Designing a nanobody against ribosomal protein eL38

The target is the eukaryotic large ribosomal subunit protein eL38.

Target sequence: MPKQITEIKDFLVLARRKDAKIVKIKKNSLNVKFKVRCSRYLFTLVVNDKDKAEKLKQSLPPGIQVIELK

Starting nanobody, numbered sequentially along the chain: QVQLVESGGGLVQAGGSLRLSCAASGFTIRNKNAYWYRQAPGKEREWVAAIYVAFGLIEYADSVKGRFTISRDNAKNTVYLQMNSLKPEDTAVYYCYVRDRRDYWGQGTQVTVSA

Predicted complex (target, then binder):
């Protein structure tokens, strides 16, 4: 099930879960979307600042697979 | 040459305190995220604490909240973990990790908490 979250802190908590295997990143013209699947939910964070999005990508835990979508 | 060196581990009784240090050389920790991880024998490495510089966040694993404090001293190029009210369950090798464009891991320092 899709869920949208609004805070970077909450995304980082999700990305550290043991069942979080893959983070998908899609850069759009106005924002960057980060998606992580935990349990049966697909969580989405929308980041409007592209510099902040790059820093979030660098803050993902070690060992998680990062896929950047076109 | 890039190095992270942890120190300050040891044997302590339950309820005691230890302060771990992680000295960085060959790069500066200013404006970089810093983390502590730990690994108990036969277990997977688990996250303990983080400083997320770009977001002004400091976060802890639920199991250590209120007992552990991550900090750093940019002038000494060092990351710290103050561990209070230690429990036998905190026994592990503690690793410093700093994220730049690359991942830097220390070699670890042993913390043993006896009942």
């Amino acid at each position: 099930m899709p869920k949208q979250i609004t805070e970077i802190k909450d995304f980082l908590v999700l990305a550290r879960r043991k069942d979080a295997k893959i983070v998908k990143i899609k850069k759009n013209s106005l924002n960057v979307k980060f998606k992580v699947r935990c349990s049966r939910y697909l969580f989405t964070l929308v980041v409007n600042d592209k510099d902040k999005a790059e820093k979030l990508k660098q803050s993902l835990p070690p060992g998680i697979q990062v896929i950047e979508l076109k | 040459q890039v190095q992270l060196v942890e120190s300050g581990g040891g044997l302590v009784q339950a309820g005691g305190s230890l302060r771990l240090s992680c000295a960085a050389s060959g790069f500066t920790i200013r404006n970089k995220n810093a983390y502590w991880y730990r690994q108990a024998p036969g277990k997977e490495r688990e996250w303990v604490a983080a400083i997320y510089v770009a977001f002004g966040l400091i976060e802890y694993a639920d199991s250590v909240k209120g007992r552990f404090t991550i900090s750093r001293d940019n002038a000494k190029n060092t990351v710290y973990l103050q561990m209070n009210s230690l429990k036998p369950e905190d026994t592990a090798v503690y690793y410093c990790y700093v994220r730049d464009r690359r991942d830097y891991w220390g070699q670890g320092t042993q913390v043993t908490v006896s009942a």

All structures and binding effects here are predicted by computation, and none was measured.

Round 1 makes the replacements Y52G and R99Q in the starting nanobody, and predicted affinity falls sharply. Y52, in CDR2, had rested against target L12 and S59 and hydrogen-bonded to target R16, while R99, in CDR3, had hydrogen-bonded to the target backbone at Q58 and L60. The variant cannot be placed reliably, and neither replacement can be blamed alone.

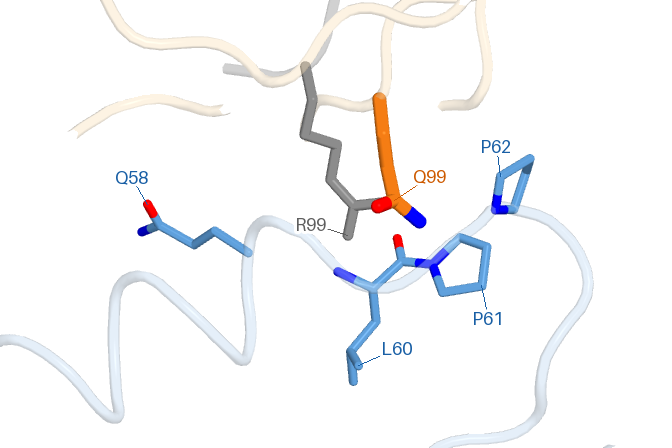
R99Q near target Q58, L60, P61 and P62, with the old side chain gray, the new one orange and target residues blue. In every panel, a dashed line is a polar contact in that particular model; the text goes by what most predictions agree on, which may be fewer bonds.

Round 2 tries E59D in CDR2, and predicted affinity holds about level. The glutamate lay against target K9 and formed a salt bridge with it, whereas the shorter aspartate pairs with target R16. One charge pair may compensate for the other. The starting design remains the running best.

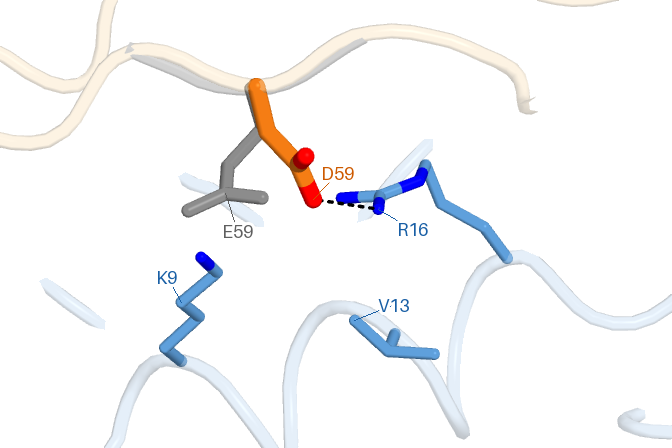
E59D with target K9, V13 and R16.

In round 3, D100G leaves predicted affinity essentially unchanged and is not kept. This CDR3 aspartate had no stable contact, and glycine only grazes target Q58, so little seems to be lost or gained.

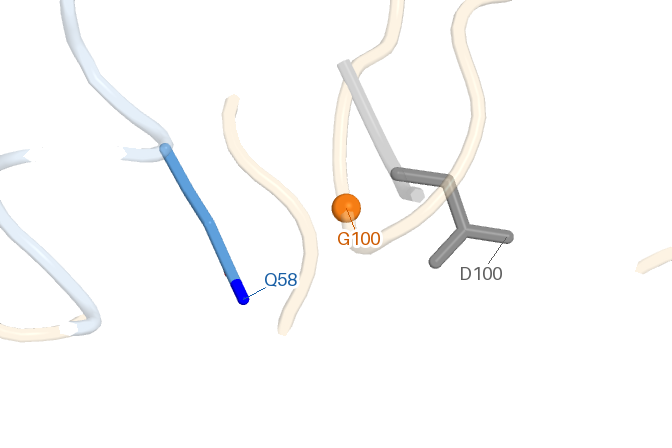
D100G beside target Q58.

Round 4 pairs Y52E with Y97E, and predicted affinity falls, so both are dropped. Binder E52 still meets target L12, while forming a salt bridge with R16 and a hydrogen bond to S59. In CDR3, E97 hardly reaches target P62, where the tyrosine had packed. The new polar contacts apparently cannot make up for two lost aromatic rings.

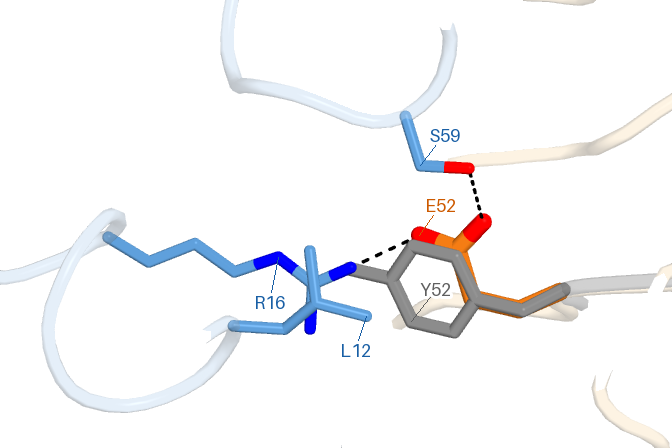
Y52E with target L12, R16 and S59.

With R99K in round 5, predicted affinity stays about the same, and arginine is retained. Lysine only brushes target Q58 and L60, whose backbone the arginine had hydrogen-bonded. This suggests that those bonds contribute little overall.

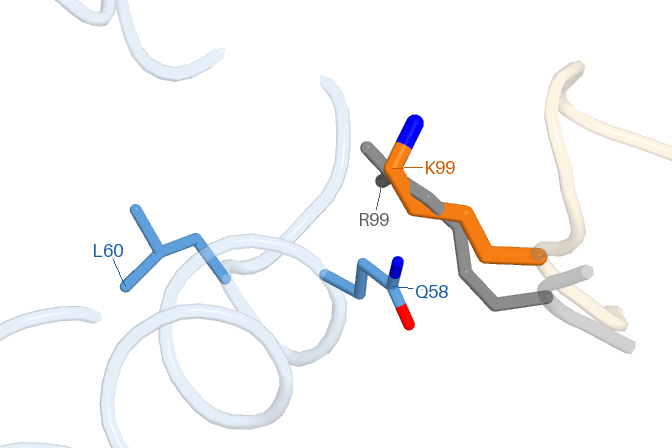
R99K next to target Q58 and L60.

Round 6 combines N31G and R101V, and predicted affinity rises, giving a new running best. Position 31, in CDR1, has no lasting target contact before or after. In CDR3, V101 lightly touches target Q58 where arginine had no steady partner, and binder R99 now packs against that glutamine. These small changes do not clearly explain the gain or show which replacement supplies it.

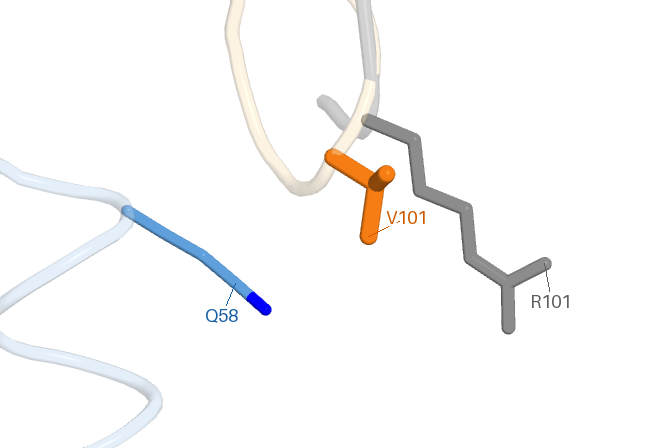
R101V beside target Q58.

Round 7 introduces E59Y, and predicted affinity falls steeply. Tyrosine lies against target K9 and V13, and binder F55 gains contact with target L12, but the salt bridge to K9 is gone. A bulky ring may suit this spot poorly despite the added packing. Glutamate stays.

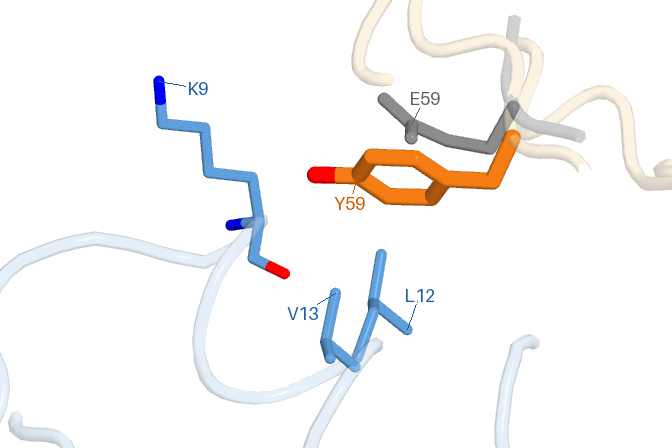
E59Y with target K9, L12 and V13.

D103E, in round 8, raises predicted affinity and joins the running best. The CDR3 aspartate had no stable contact, and the longer glutamate just reaches target P62. Meanwhile, binder R99 loses its hydrogen bonds to the target backbone at Q58 and L60. The contacts do not account for the improvement.

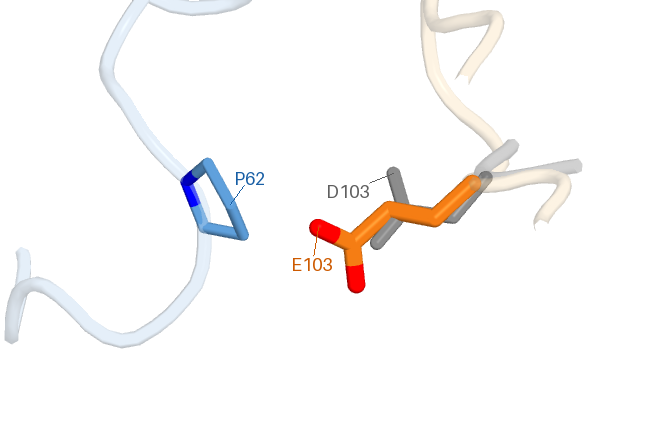
D103E near target P62.

Round 9 makes N33T and R99V together, and predicted affinity rises, so both are carried forward. In CDR1, T33 keeps the hydrogen bond that asparagine made to target S59 and adds packing there. V99 also settles against that serine, whereas arginine had leaned on target Q58. Binder Y35 gains packing with target R16 and L60 and a hydrogen bond to the S59 backbone. The compact, branched pair may let this face of the nanobody sit closer.

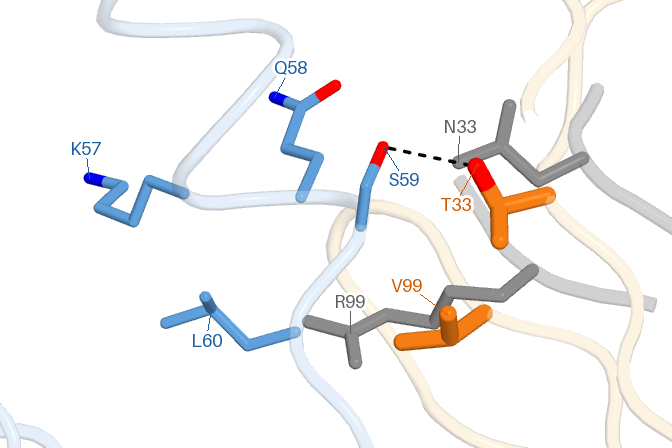
R99V and N33T with target K57, Q58, S59 and L60.

In round 10, T33N and D100G send predicted affinity far below the running best. T33 had both packed and hydrogen-bonded at target S59, while D100 only skimmed target Q58. No dependable binding geometry emerges for the variant. Since D100G was neutral earlier, losing threonine is the likelier cause, although that test used a different background.

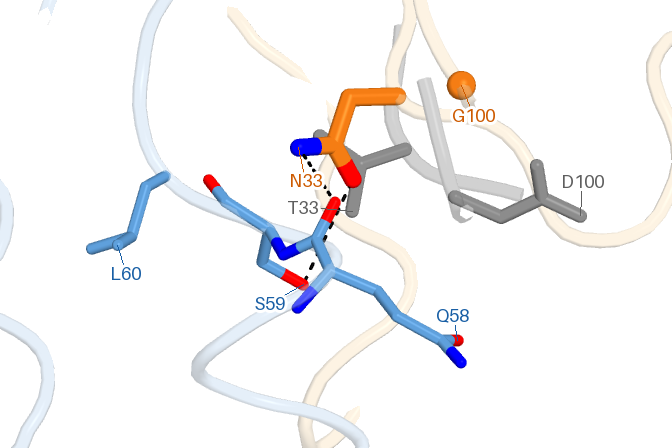
T33N and D100G with target Q58, S59 and L60.

Round 11 brings A34S and V101R, with no real change in predicted affinity, and neither is adopted. Binder position 34 makes no steady contact as either residue. The restored arginine packs against target Q58 more fully than valine, to no evident benefit, which casts doubt on valine as the source of the gain in round 6.

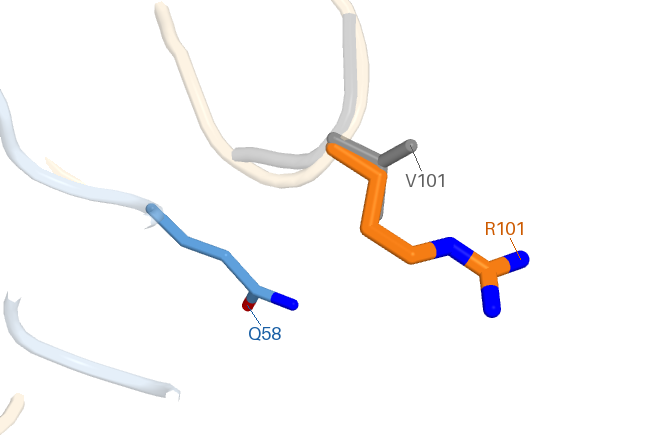
V101R beside target Q58.

Round 12 tests Y97K alone, and the fall in predicted affinity is large. The tyrosine had packed against target P62, and the lysine variant has no trustworthy placement. Aromatic rings stack well on proline, and a flexible, charged chain probably cannot offer the same flat surface. Y97 stays.

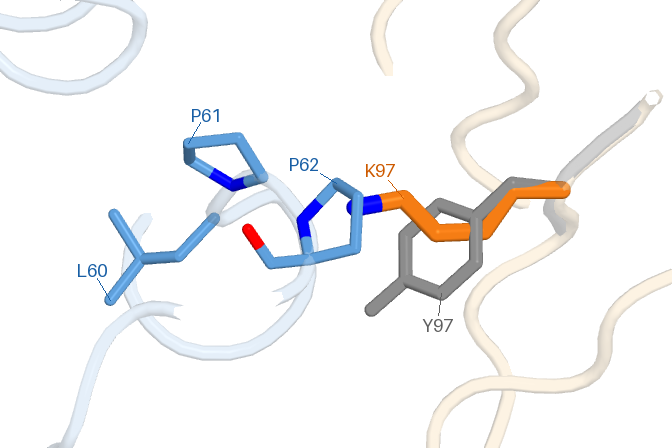
Y97K overlaid on the earlier design's pose, with target L60, P61 and P62.

T33V and V99I, in round 13, lower predicted affinity greatly and are discarded. V33 still packs against target S59 but lacks the hydroxyl for a hydrogen bond. The larger I99 touches target Q58 as well as S59, and binder Y35 loses contact with target L60. The missing bond, crowding by isoleucine, or both could be responsible.

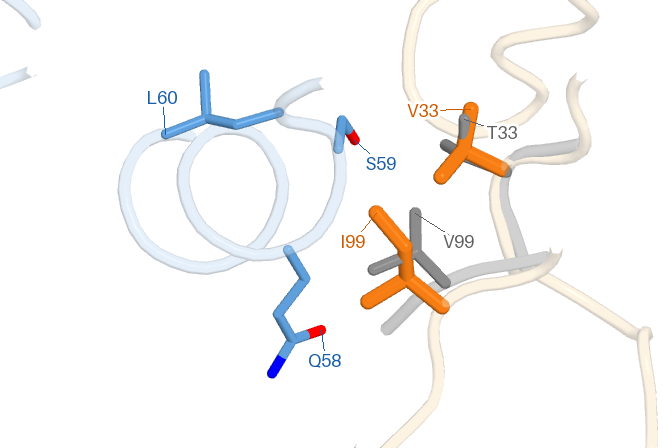
V99I and T33V with target Q58, S59 and L60.

Round 14 makes the single replacement Y52M, and predicted affinity falls sharply. Methionine preserves contact with target L12 but gives up the packing at target S59 and the hydrogen bond to R16. A hydrophobic chain alone seems insufficient where tyrosine supplies both a ring and a hydroxyl, and Y52 is retained.

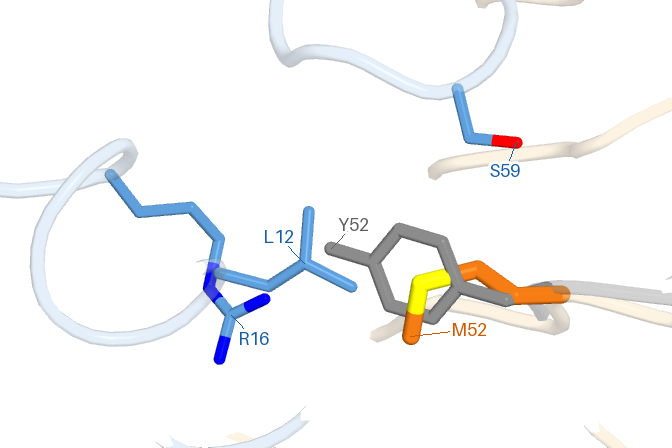
Y52M with target L12, R16 and S59.

After V101S in round 15, predicted affinity is about where it was, and valine stays. Both side chains make only glancing contact with target Q58, consistent with a peripheral position that accepts varied chemistry.

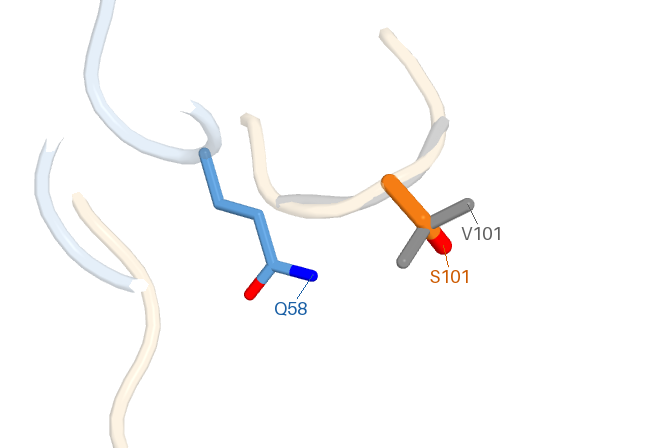
V101S beside target Q58.

Round 16 couples Y52R with F55N, and predicted affinity falls far below the running best. Binder Y52 had engaged target L12, R16 and S59, and F55 had nestled against target I8, K55 and L56. The variant finds no convincing pose. Arginine may be repelled by target R16, and asparagine may cover the nonpolar patch poorly, but the effects cannot be separated.

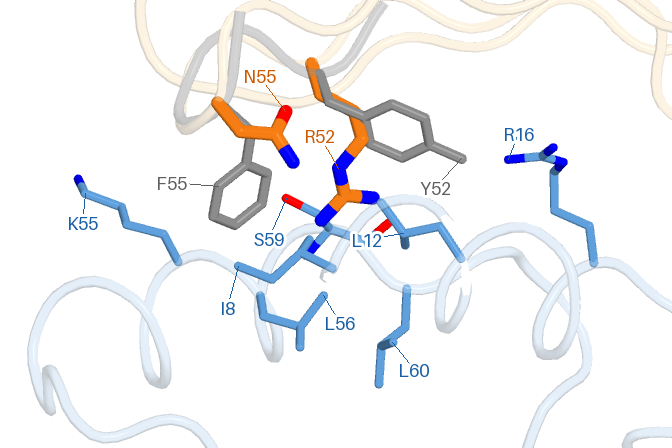
Y52R and F55N overlaid on the earlier design's pose, with target I8, L12, R16, K55, L56, S59 and L60.

In round 17, L57I and E59S leave predicted affinity roughly steady and are not kept. Isoleucine rests against target K9 as leucine did. The binder's new serine loses the packing and salt bridge at K9 and only grazes target R16. The bridge therefore looks dispensable, which points toward bulk as the trouble with E59Y.

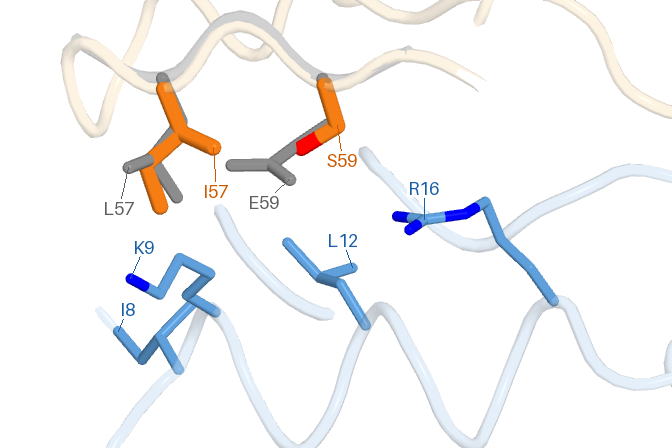
L57I and E59S with target I8, K9, L12 and R16.

Round 18 applies Y52P and D100N, and predicted affinity falls heavily, so neither is adopted. The variant cannot be positioned with confidence. D100 had only a faint contact with target Q58, making proline the stronger suspect: it is unlikely to reproduce tyrosine's contacts with target L12, R16 and S59, and it may distort CDR2.

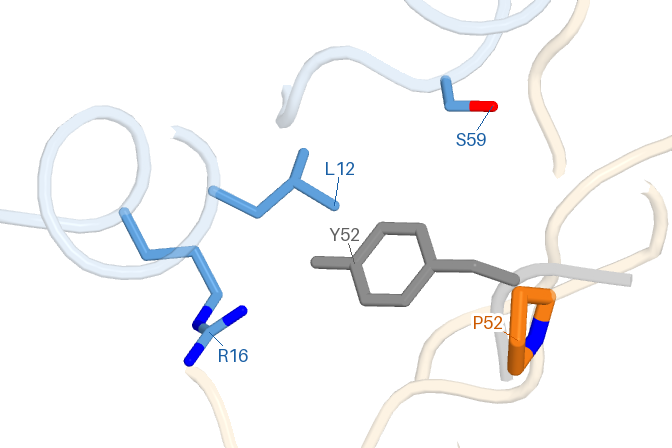
Y52P overlaid on the earlier design's pose, with target L12, R16 and S59.

The best design overall is the one from round 9, carrying N31G, N33T, R99V, R101V and D103E. Its predicted affinity is far above that of the start, and its interface is modelled with confidence.

Final sequence: QVQLVESGGGLVQAGGSLRLSCAASGFTIRGKTAYWYRQAPGKEREWVAAIYVAFGLIEYADSVKGRFTISRDNAKNTVYLQMNSLKPEDTAVYYCYVVDVREYWGQGTQVTVSA

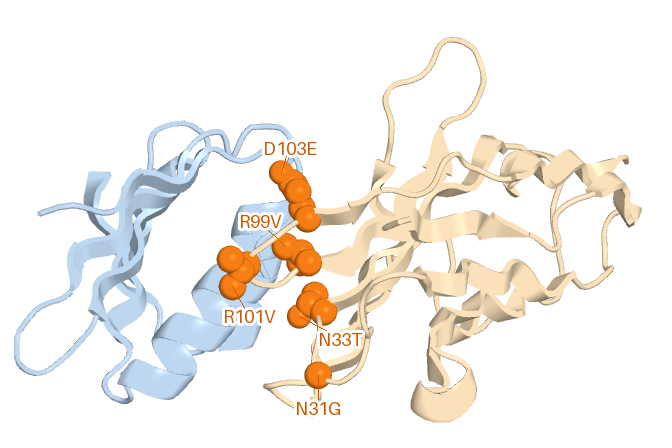
The final complex, with the target pale blue, the binder pale orange and side chains that differ from the start as orange spheres.

Against this target, the predictions favor aromatic side chains on the helical surface and the neighboring proline loop. The clearest cases are binder Y52, which spans target L12 and S59 while hydrogen-bonding to R16, and binder Y97 on target P62. Binder F55 covers target I8, K55 and L56, though it was never replaced alone. Other modelled contacts were not tested by replacement: binder Y37 and W105 meet target P62, binder Y35 and W47 meet target R16, and binder E44 pairs with target K18.

Around target S59, the predictions favor compact side chains, with a hydrogen-bonding threonine at binder position 33 alongside valine at 99. They also prefer E103, for unclear reasons. Binder position 101 tolerates varied residues, and position 59 accepts acidic or small polar ones. The changes to avoid are removing the rings at binder positions 52 and 97, placing a bulky ring at 59, and exchanging the T33 and V99 pair for a larger, wholly nonpolar one.